# A nanobody against the ribosome hibernation promoting factor of Ferrovibrio

Target, ribosome hibernation promoting factor: MKILTSGQQLDLGDSLRAYVEEHLTAAVSKYMDNAIEANVVFRLDGSMYHCQCTVHIGAGISMQAAAEGNDIYVSFDQALDKLAKQVRRDKRKRRNHHQRPTETGDAA

Starting nanobody (VHH): QVQLQESGGGLVQAGGSLRLSCAASGSIFSNDPMGWYRQAPGKQREFVAISRGGTIRYAGSVKGRFTISRDNAKNTVYLQMNSLEPEDTAVYYCNVFKGINDYWGQGTQVTVSA

Structure prediction before any mutation:
């Protein structure tokens, strides 16, 4: 899965980008084997950071979640938690209607 | 302005342990993230562990084997690495995230032999 992390009028550092890569990949790969691309966008709105995560999967389907926090890491962590819940629900529905046996496992 | 100095790297056999230290100079607050990242040859730098305002998180590949700790009075962060594996071989970098700026140390080499 390709992950694009950007800031809207906000320069992001390499530490945050690596943090996002690790945790978004882990959350998505546990439940989805066909994710193509994810976009994570940060902005600062007043004193609050806003994070929006969008994951694109096969067949033109996407999932997205957003959250705010006074800490940029909190904004991402909260958005990721919401996204992981949606991914989990969607996997259950697909498993019931269409079997997708492929999984990525816990490989490095 | 923050300056970071890592220490504690070296050569160790698989199954062994190392403890990394990173001292920061300058003004660091307890809720400024401090953490460890690593880069193996030919790979991008990856997240290892972070301490942020009492919250600790680990990369999945090191969880249960590595422990981050932090001494805010000394502006120092530690990484205890147990049960080391050859795939843990990398240059380990200390990081402080202050405001929206990254500060990095020069890195310390960790080599784990089979």
């Amino acid at each position: 899965m390709k992950i694009l992390t950007s800031g809207q009028q906000l320069d992001l550092g390499d530490s945050l980008r690596a943090y996002v890569e690790e945790h978004l990949t882990a959350a998505v790969s546990k439940y989805m084997d066909n994710a193509i691309e994810a976009n994570v966008v940060f902005r600062l709105d007043g004193s609050m950071y806003h994070c929006q995560c969008t994951v694109h999967i096969g067949a033109g389907i996407s999932m997205q979640a957003a959250a705010e926090g006074n800490d940029i890491y909190v904004s991402f962590d909260q958005a990721l938690d919401k996204l992981a819940k949606q991914v989990r629900r969607d996997k259950r529905k697909r498993r019931n209607h269409h079997q997708r046996p492929t999984e990525t496992g816990d490989a490095a | 302005q923050v300056q970071l100095q890592e220490s504690g790297g070296g050569l160790v056999q698989a199954g062994g342990s190392l403890r990394l230290s990173c001292a920061a100079s300058g003004s660091i607050f307890s809720n400024d993230p401090m953490g460890w990242y690593r880069q193996a040859p030919g790979k991008q730098r990856e997240f290892v562990a972070i301490s942020r305002g009492g919250t600790i998180r680990y990369a999945g590949s090191v969880k249960g084997r590595f422990t981050i700790s932090r001494d805010n009075a000394k502006n120092t962060v530690y990484l205890q690495m147990n049960s080391l594996e050859p795939e843990d071989t990398a240059v380990y970098y200390c990081n402080v995230f202050k405001g929206i700026n990254d500060y990095w140390g020069q890195g310390t080499q960790v080599t784990v032999s089979a």

The site is largely helical. On the target, L10 to G13 form a loop leading into a helix that bears D14, S15, A18, Y19, E22 and H23. Target D71 precedes another helical stretch bearing I72, Y73, V74 and D77, and a strand supplies Y49. The nanobody meets this surface with its CDR loops and part of its framework.

Numbering is sequential along each chain and follows no antibody scheme. Below, target residues are marked as such, and all others belong to the binder. Every structure and outcome here is a computed prediction, not a measurement.

## 1. P33F and D102Y

In CDR1, P33 rests against target Y73. In CDR3, D102 lies against target G13 and S15, hydrogen bonding to S15 and to the backbone of target D14 and S15. The predicted affinity of the doubly aromatic variant comes out far behind that of the starting design.

No reliable binding arrangement emerges. Added bulk or lost hydrogen bonds could be responsible, and the starting sequence remains the working design.

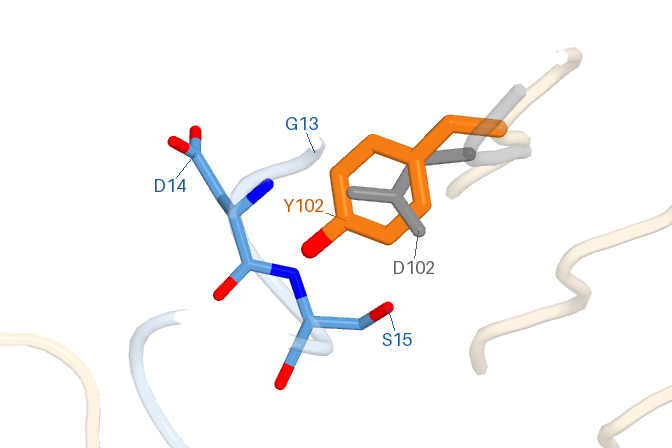
D102Y laid onto the earlier pose, with the old side chain gray, the new one orange, and target G13, D14 and S15 blue. Dashes in these pictures mark polar contacts in a single prediction; the text follows the consensus of the predictions, so the two can differ.

## 2. N31T and R57K

N31, in CDR1, has no consistent partner. R57, in CDR2, leans on target Y19 and forms a salt bridge with target D77. Together, the substitutions improve modelled engagement of the target.

T31 just grazes target D71, while K57 keeps the salt bridge and now lies against target H23. The slimmer lysine may fit this spot better, although its contribution cannot be separated from that of threonine. Both enter the working design.

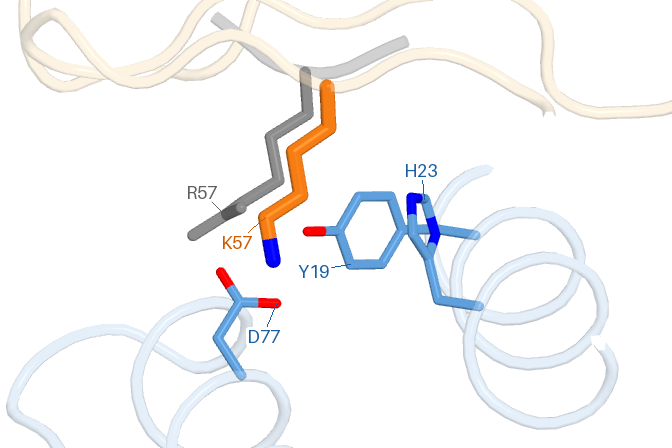
R57K with target Y19, H23 and D77.

## 3. A59D

The methyl group of A59, in CDR2, sits against target E22. Aspartate here greatly weakens predicted affinity.

The binder can no longer be placed with confidence. A carboxylate beside the target's glutamate probably brings charge repulsion, and would also be costly to shield from water. Alanine stays.

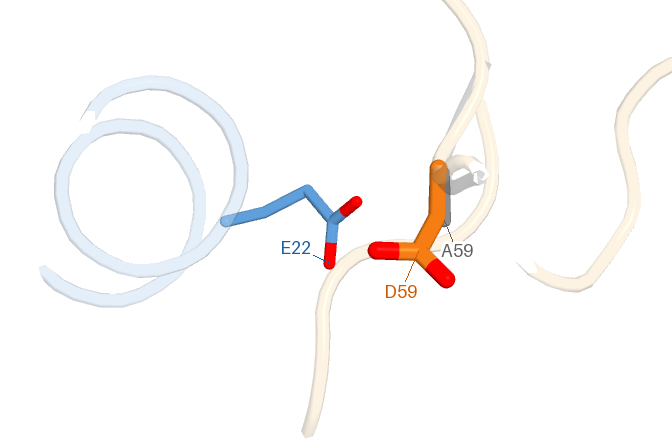
A59D laid onto the earlier pose, beside target E22.

## 4. R52Y and K57L

Both CDR2 residues form salt bridges with target D77, with R52 also touching target Y73 and K57 target H23. Carrying tyrosine and leucine instead, the nanobody is expected to be a far weaker binder than the working design.

The complex has no dependable geometry. Removing both positive charges from an acidic patch is a plausible cause, and the pair is dropped.

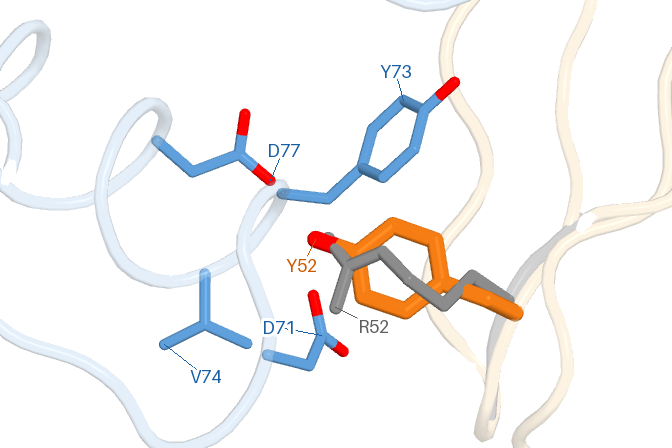
R52Y laid onto the earlier pose, with target D71, Y73, V74 and D77.

## 5. A59L and D102S

A59 touches target E22, while D102 touches target G13 and hydrogen bonds to target D14 and S15. Following these substitutions, the nanobody is predicted to bind less tightly.

It adopts a different pose, in which L59 has no lasting contact and S102 hydrogen bonds to target Y19. Leucine may be too large for the original arrangement, or serine may be unable to anchor it. Neither is kept.

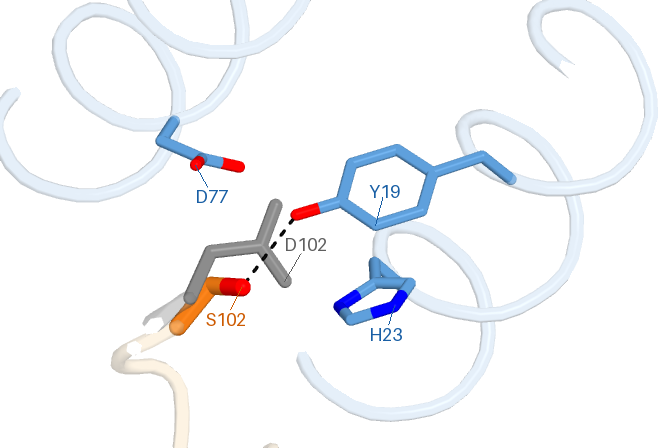
D102S, with the old binder laid onto the new pose, near target Y19, H23 and D77.

## 6. R52Y and N95S

R52 lies against target Y73 and pairs with target D77, whereas N95, in CDR3, only brushes target S15. Set against the working design, this variant comes out far behind in computed affinity.

Its position on the target is uncertain. The R52Y substitution shared with variant 4 suggests that an aromatic ring cannot stand in for arginine's charge, but neither variant isolates it. Both substitutions are discarded.

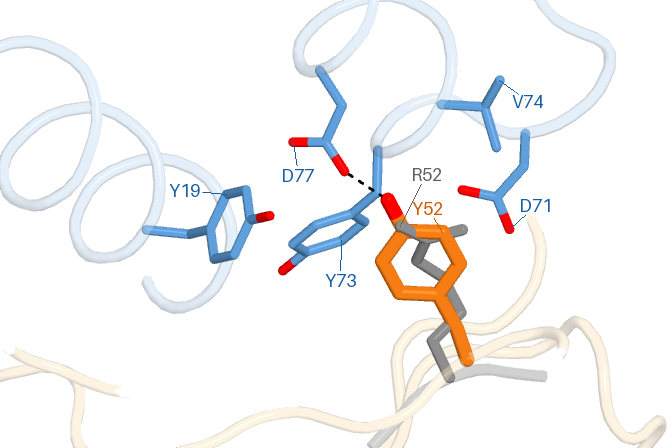
R52Y among target Y19, D71, Y73, V74 and D77.

## 7. P33E and R52S

P33 and R52 both contact target Y73, and R52 also bridges to target D77. The joint effect of glutamate and serine is a large reduction in predicted engagement.

No clear pose is found. Losing a positive charge while gaining a negative one probably suits the neighbourhood of target D71 and D77 poorly. The working design is unchanged.

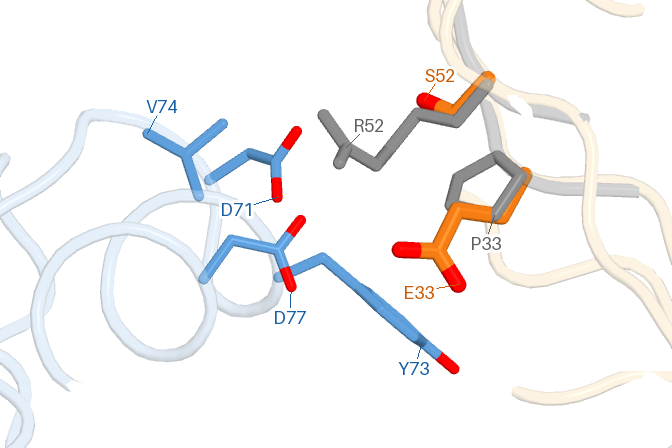
R52S and P33E laid onto the earlier pose, with target D71, Y73, V74 and D77.

## 8. P33L and K57R

Leucine replaces the proline against target Y73, and arginine returns in place of the lysine that contacts target H23 and D77. The combination sharply weakens modelled affinity.

New contacts cannot be assigned reliably. Since arginine at position 57 is accommodated in the starting design, suspicion falls more on the larger, more flexible leucine, though it is not tested alone. Neither substitution is retained.

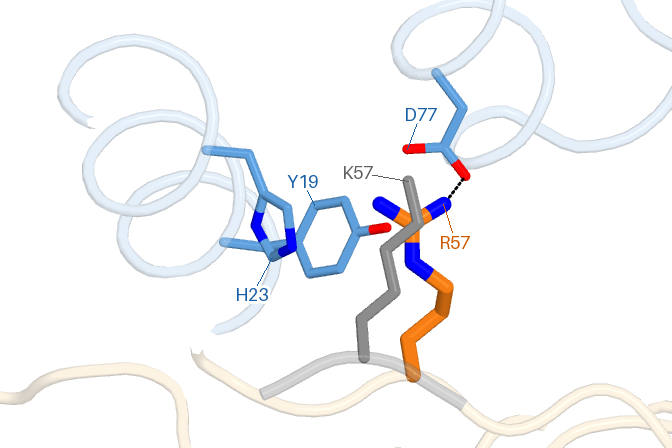
K57R with target Y19, H23 and D77.

## 9. K57L and I100Y

K57 touches target H23 and pairs with target D77, and I100, in CDR3, rests on target Y49. With leucine and tyrosine at these positions, the nanobody is predicted to be a much weaker binder.

It settles into no convincing pose. Leucine cannot make the salt bridge, and a rigid ring at position 100 may crowd the target, so either could contribute. The pair is set aside.

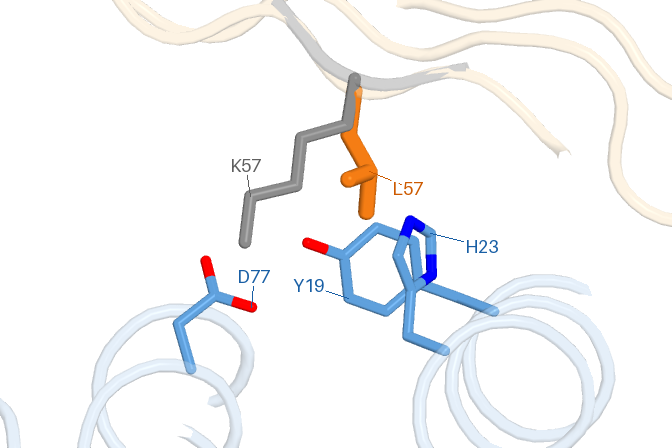
K57L laid onto the earlier pose, with target Y19, H23 and D77.

## 10. I50V

I50, in CDR2, contacts the rings of target Y19 and Y73. After it is shortened to valine, the nanobody is expected to bind less tightly.

V50 still reaches target Y19 but loses target Y73. Isoleucine's extra carbon appears to let it span the space between these tyrosines, and it remains in the working design.

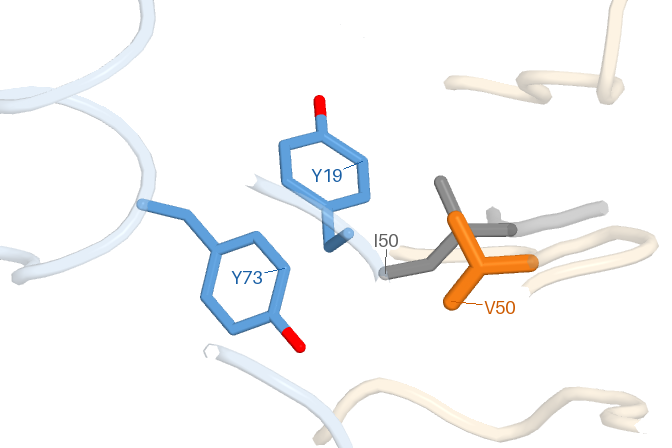
I50V with target Y19 and Y73.

## 11. P33F and K57V

P33 meets target Y73, and K57 meets target H23 and D77. The computed affinity of the variant with phenylalanine and valine falls far behind that of the working design.

There is no trustworthy pose to inspect. The result is consistent with crowding at position 33, a lost salt bridge at position 57, or both. Proline and lysine stay.

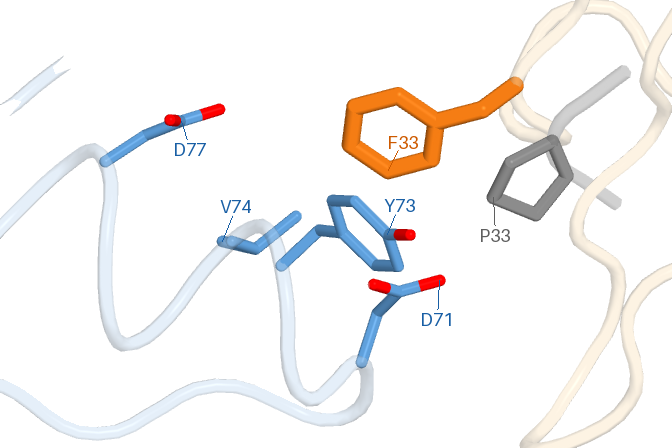
P33F with target D71, Y73, V74 and D77.

## 12. F29L and N101K

Neither F29, in CDR1, nor N101, in CDR3, makes sustained contact with the target. Replacing them with leucine and lysine improves predicted engagement.

The new residues make no sustained contact either, so the contacts do not explain the gain. Altered loop conformation or added positive charge near an acidic site are only possibilities. Both substitutions join the working design.

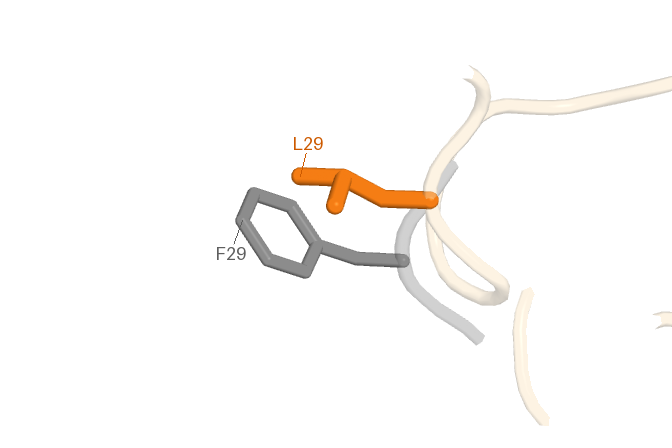
F29L, with no target residue near enough to be drawn.

## 13. I100M

In the working design, I100 now lies against target L10 and Y49. Methionine here improves predicted affinity for the target.

M100 keeps those partners and also reaches target I72. Its longer, unbranched side chain probably adapts to this hydrophobic patch more fully than isoleucine does. The substitution is carried forward.

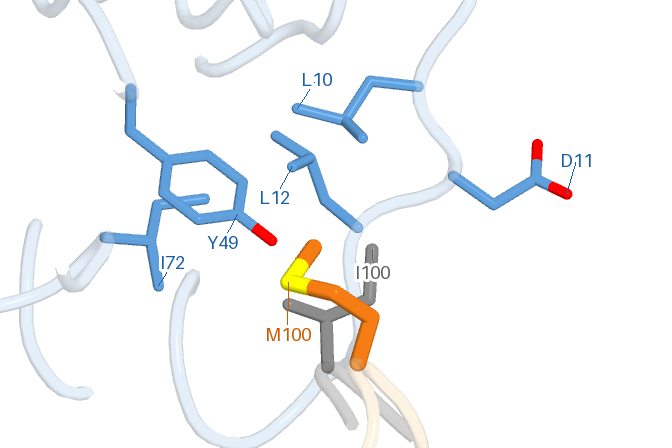
I100M with target L10, D11, L12, Y49 and I72.

## 14. Y58E and D102Q

Y58, in CDR2, makes only glancing contact with target H23. D102 sits against target G13 and S15 and hydrogen bonds to target D14 and S15. Carrying glutamate and glutamine, the nanobody is modelled as a far weaker binder.

Its binding mode is unresolved. Glutamine is neutral and longer than aspartate, which may spoil the hydrogen bonds, while E58 adds negative charge near an acidic surface. Neither is adopted.

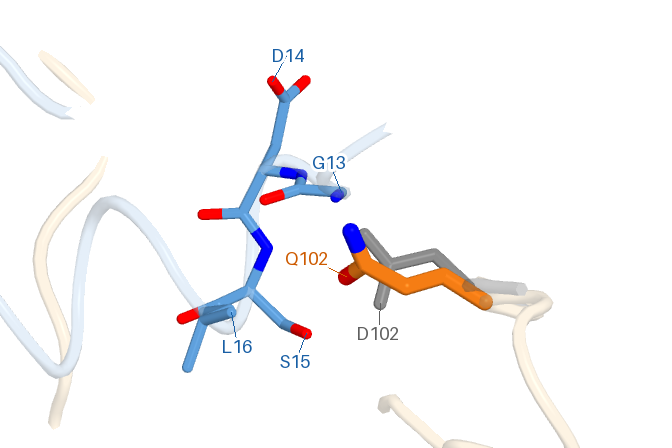
D102Q laid onto the earlier pose, with target G13, D14, S15 and L16.

## 15. R52G

R52 now forms salt bridges with target D71 and D77 while lying against target Y73. Once its side chain is removed, the nanobody is predicted to bind far less tightly.

No well-defined complex remains. This substitution isolates position 52, and the likely cause is the simultaneous loss of charge pairing and contact with the ring, perhaps aggravated by a looser loop. Arginine is kept.

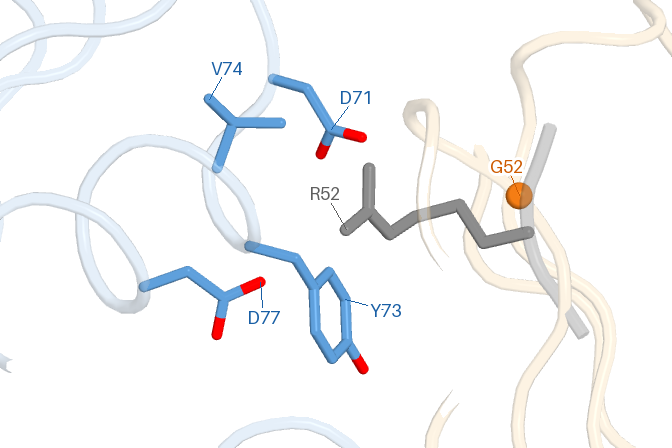
R52G with target D71, Y73, V74 and D77.

## 16. D102Y

Here the only change is at D102, which touches target G13 and S15 and hydrogen bonds to target D14 and S15. The tyrosine variant comes out far behind the working design in predicted affinity.

It cannot be positioned reliably, so D102Y is disruptive even without P33F. Backbone NH groups at the start of a helix lack partners within it, and a short carboxylate is well suited to cap them. Tyrosine probably cannot fill that role, and aspartate stays.

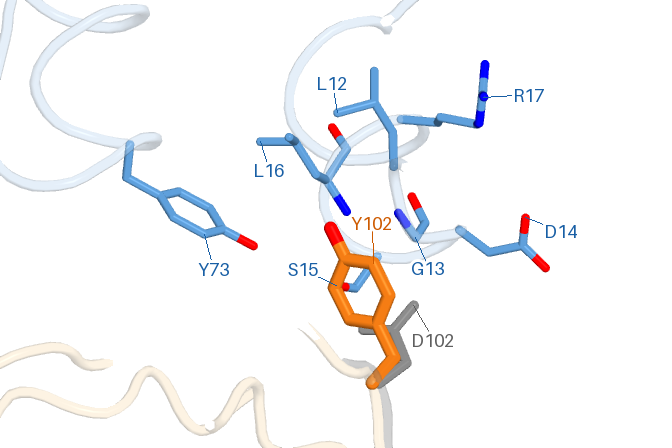
D102Y laid onto the earlier pose, with target L12, G13, D14, S15, L16, R17 and Y73.

## 17. R52P

Proline replaces the arginine that bridges target D71 and D77 and leans on target Y73. The substitution greatly weakens computed affinity.

P52 has no persistent partner, and framework W104 loses its contact with target D14. Losing the salt bridges, possibly with some distortion of CDR2, seems to disturb another part of the interface as well. The variant is not kept.

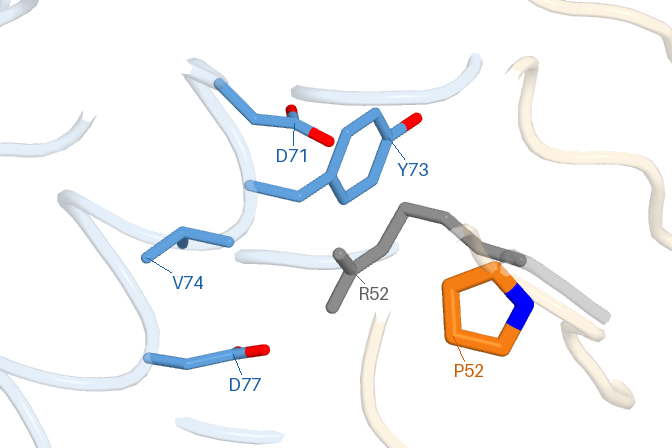
R52P with target D71, Y73, V74 and D77.

## The resulting design and what the target favors

The best design overall is variant 13, which carries F29L, N31T, R57K, I100M and N101K. It is predicted to bind far better than the starting nanobody, and its interface is modelled with confidence.

Final sequence: QVQLQESGGGLVQAGGSLRLSCAASGSILSTDPMGWYRQAPGKQREFVAISRGGTIKYAGSVKGRFTISRDNAKNTVYLQMNSLEPEDTAVYYCNVFKGMKDYWGQGTQVTVSA

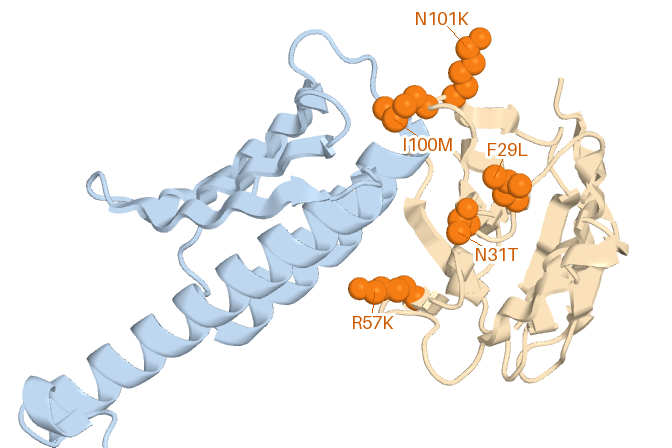
The whole final complex, with the target pale blue, the binder pale orange, and side chains that differ from the start as orange spheres.

The predictions favor positive charge in CDR2 and a short acidic side chain in CDR3. R52 pairs with target D71 and D77, and K57 also pairs with target D77. D102 accepts hydrogen bonds from the backbone of target D14 and S15. Single substitutions support the importance of positions 52 and 102, whereas the case for position 57 rests on paired changes.

Around these polar anchors, the predictions favor closely fitted nonpolar side chains: isoleucine at 50 to span target Y19 and Y73, methionine at 100 to reach target L10, Y49 and I72, and a small alanine at 59 beside target E22. Proline at 33 also appears worth keeping, though it is never changed alone. F97 and framework Y37, F47, G60 and W104 complete the modelled interface, with no alternatives tested.

The changes to avoid, on these predictions, are removing the positive charges at 52 and 57, placing acidic residues opposite the target's carboxylates, enlarging position 33, shortening position 50, and giving up the aspartate at 102.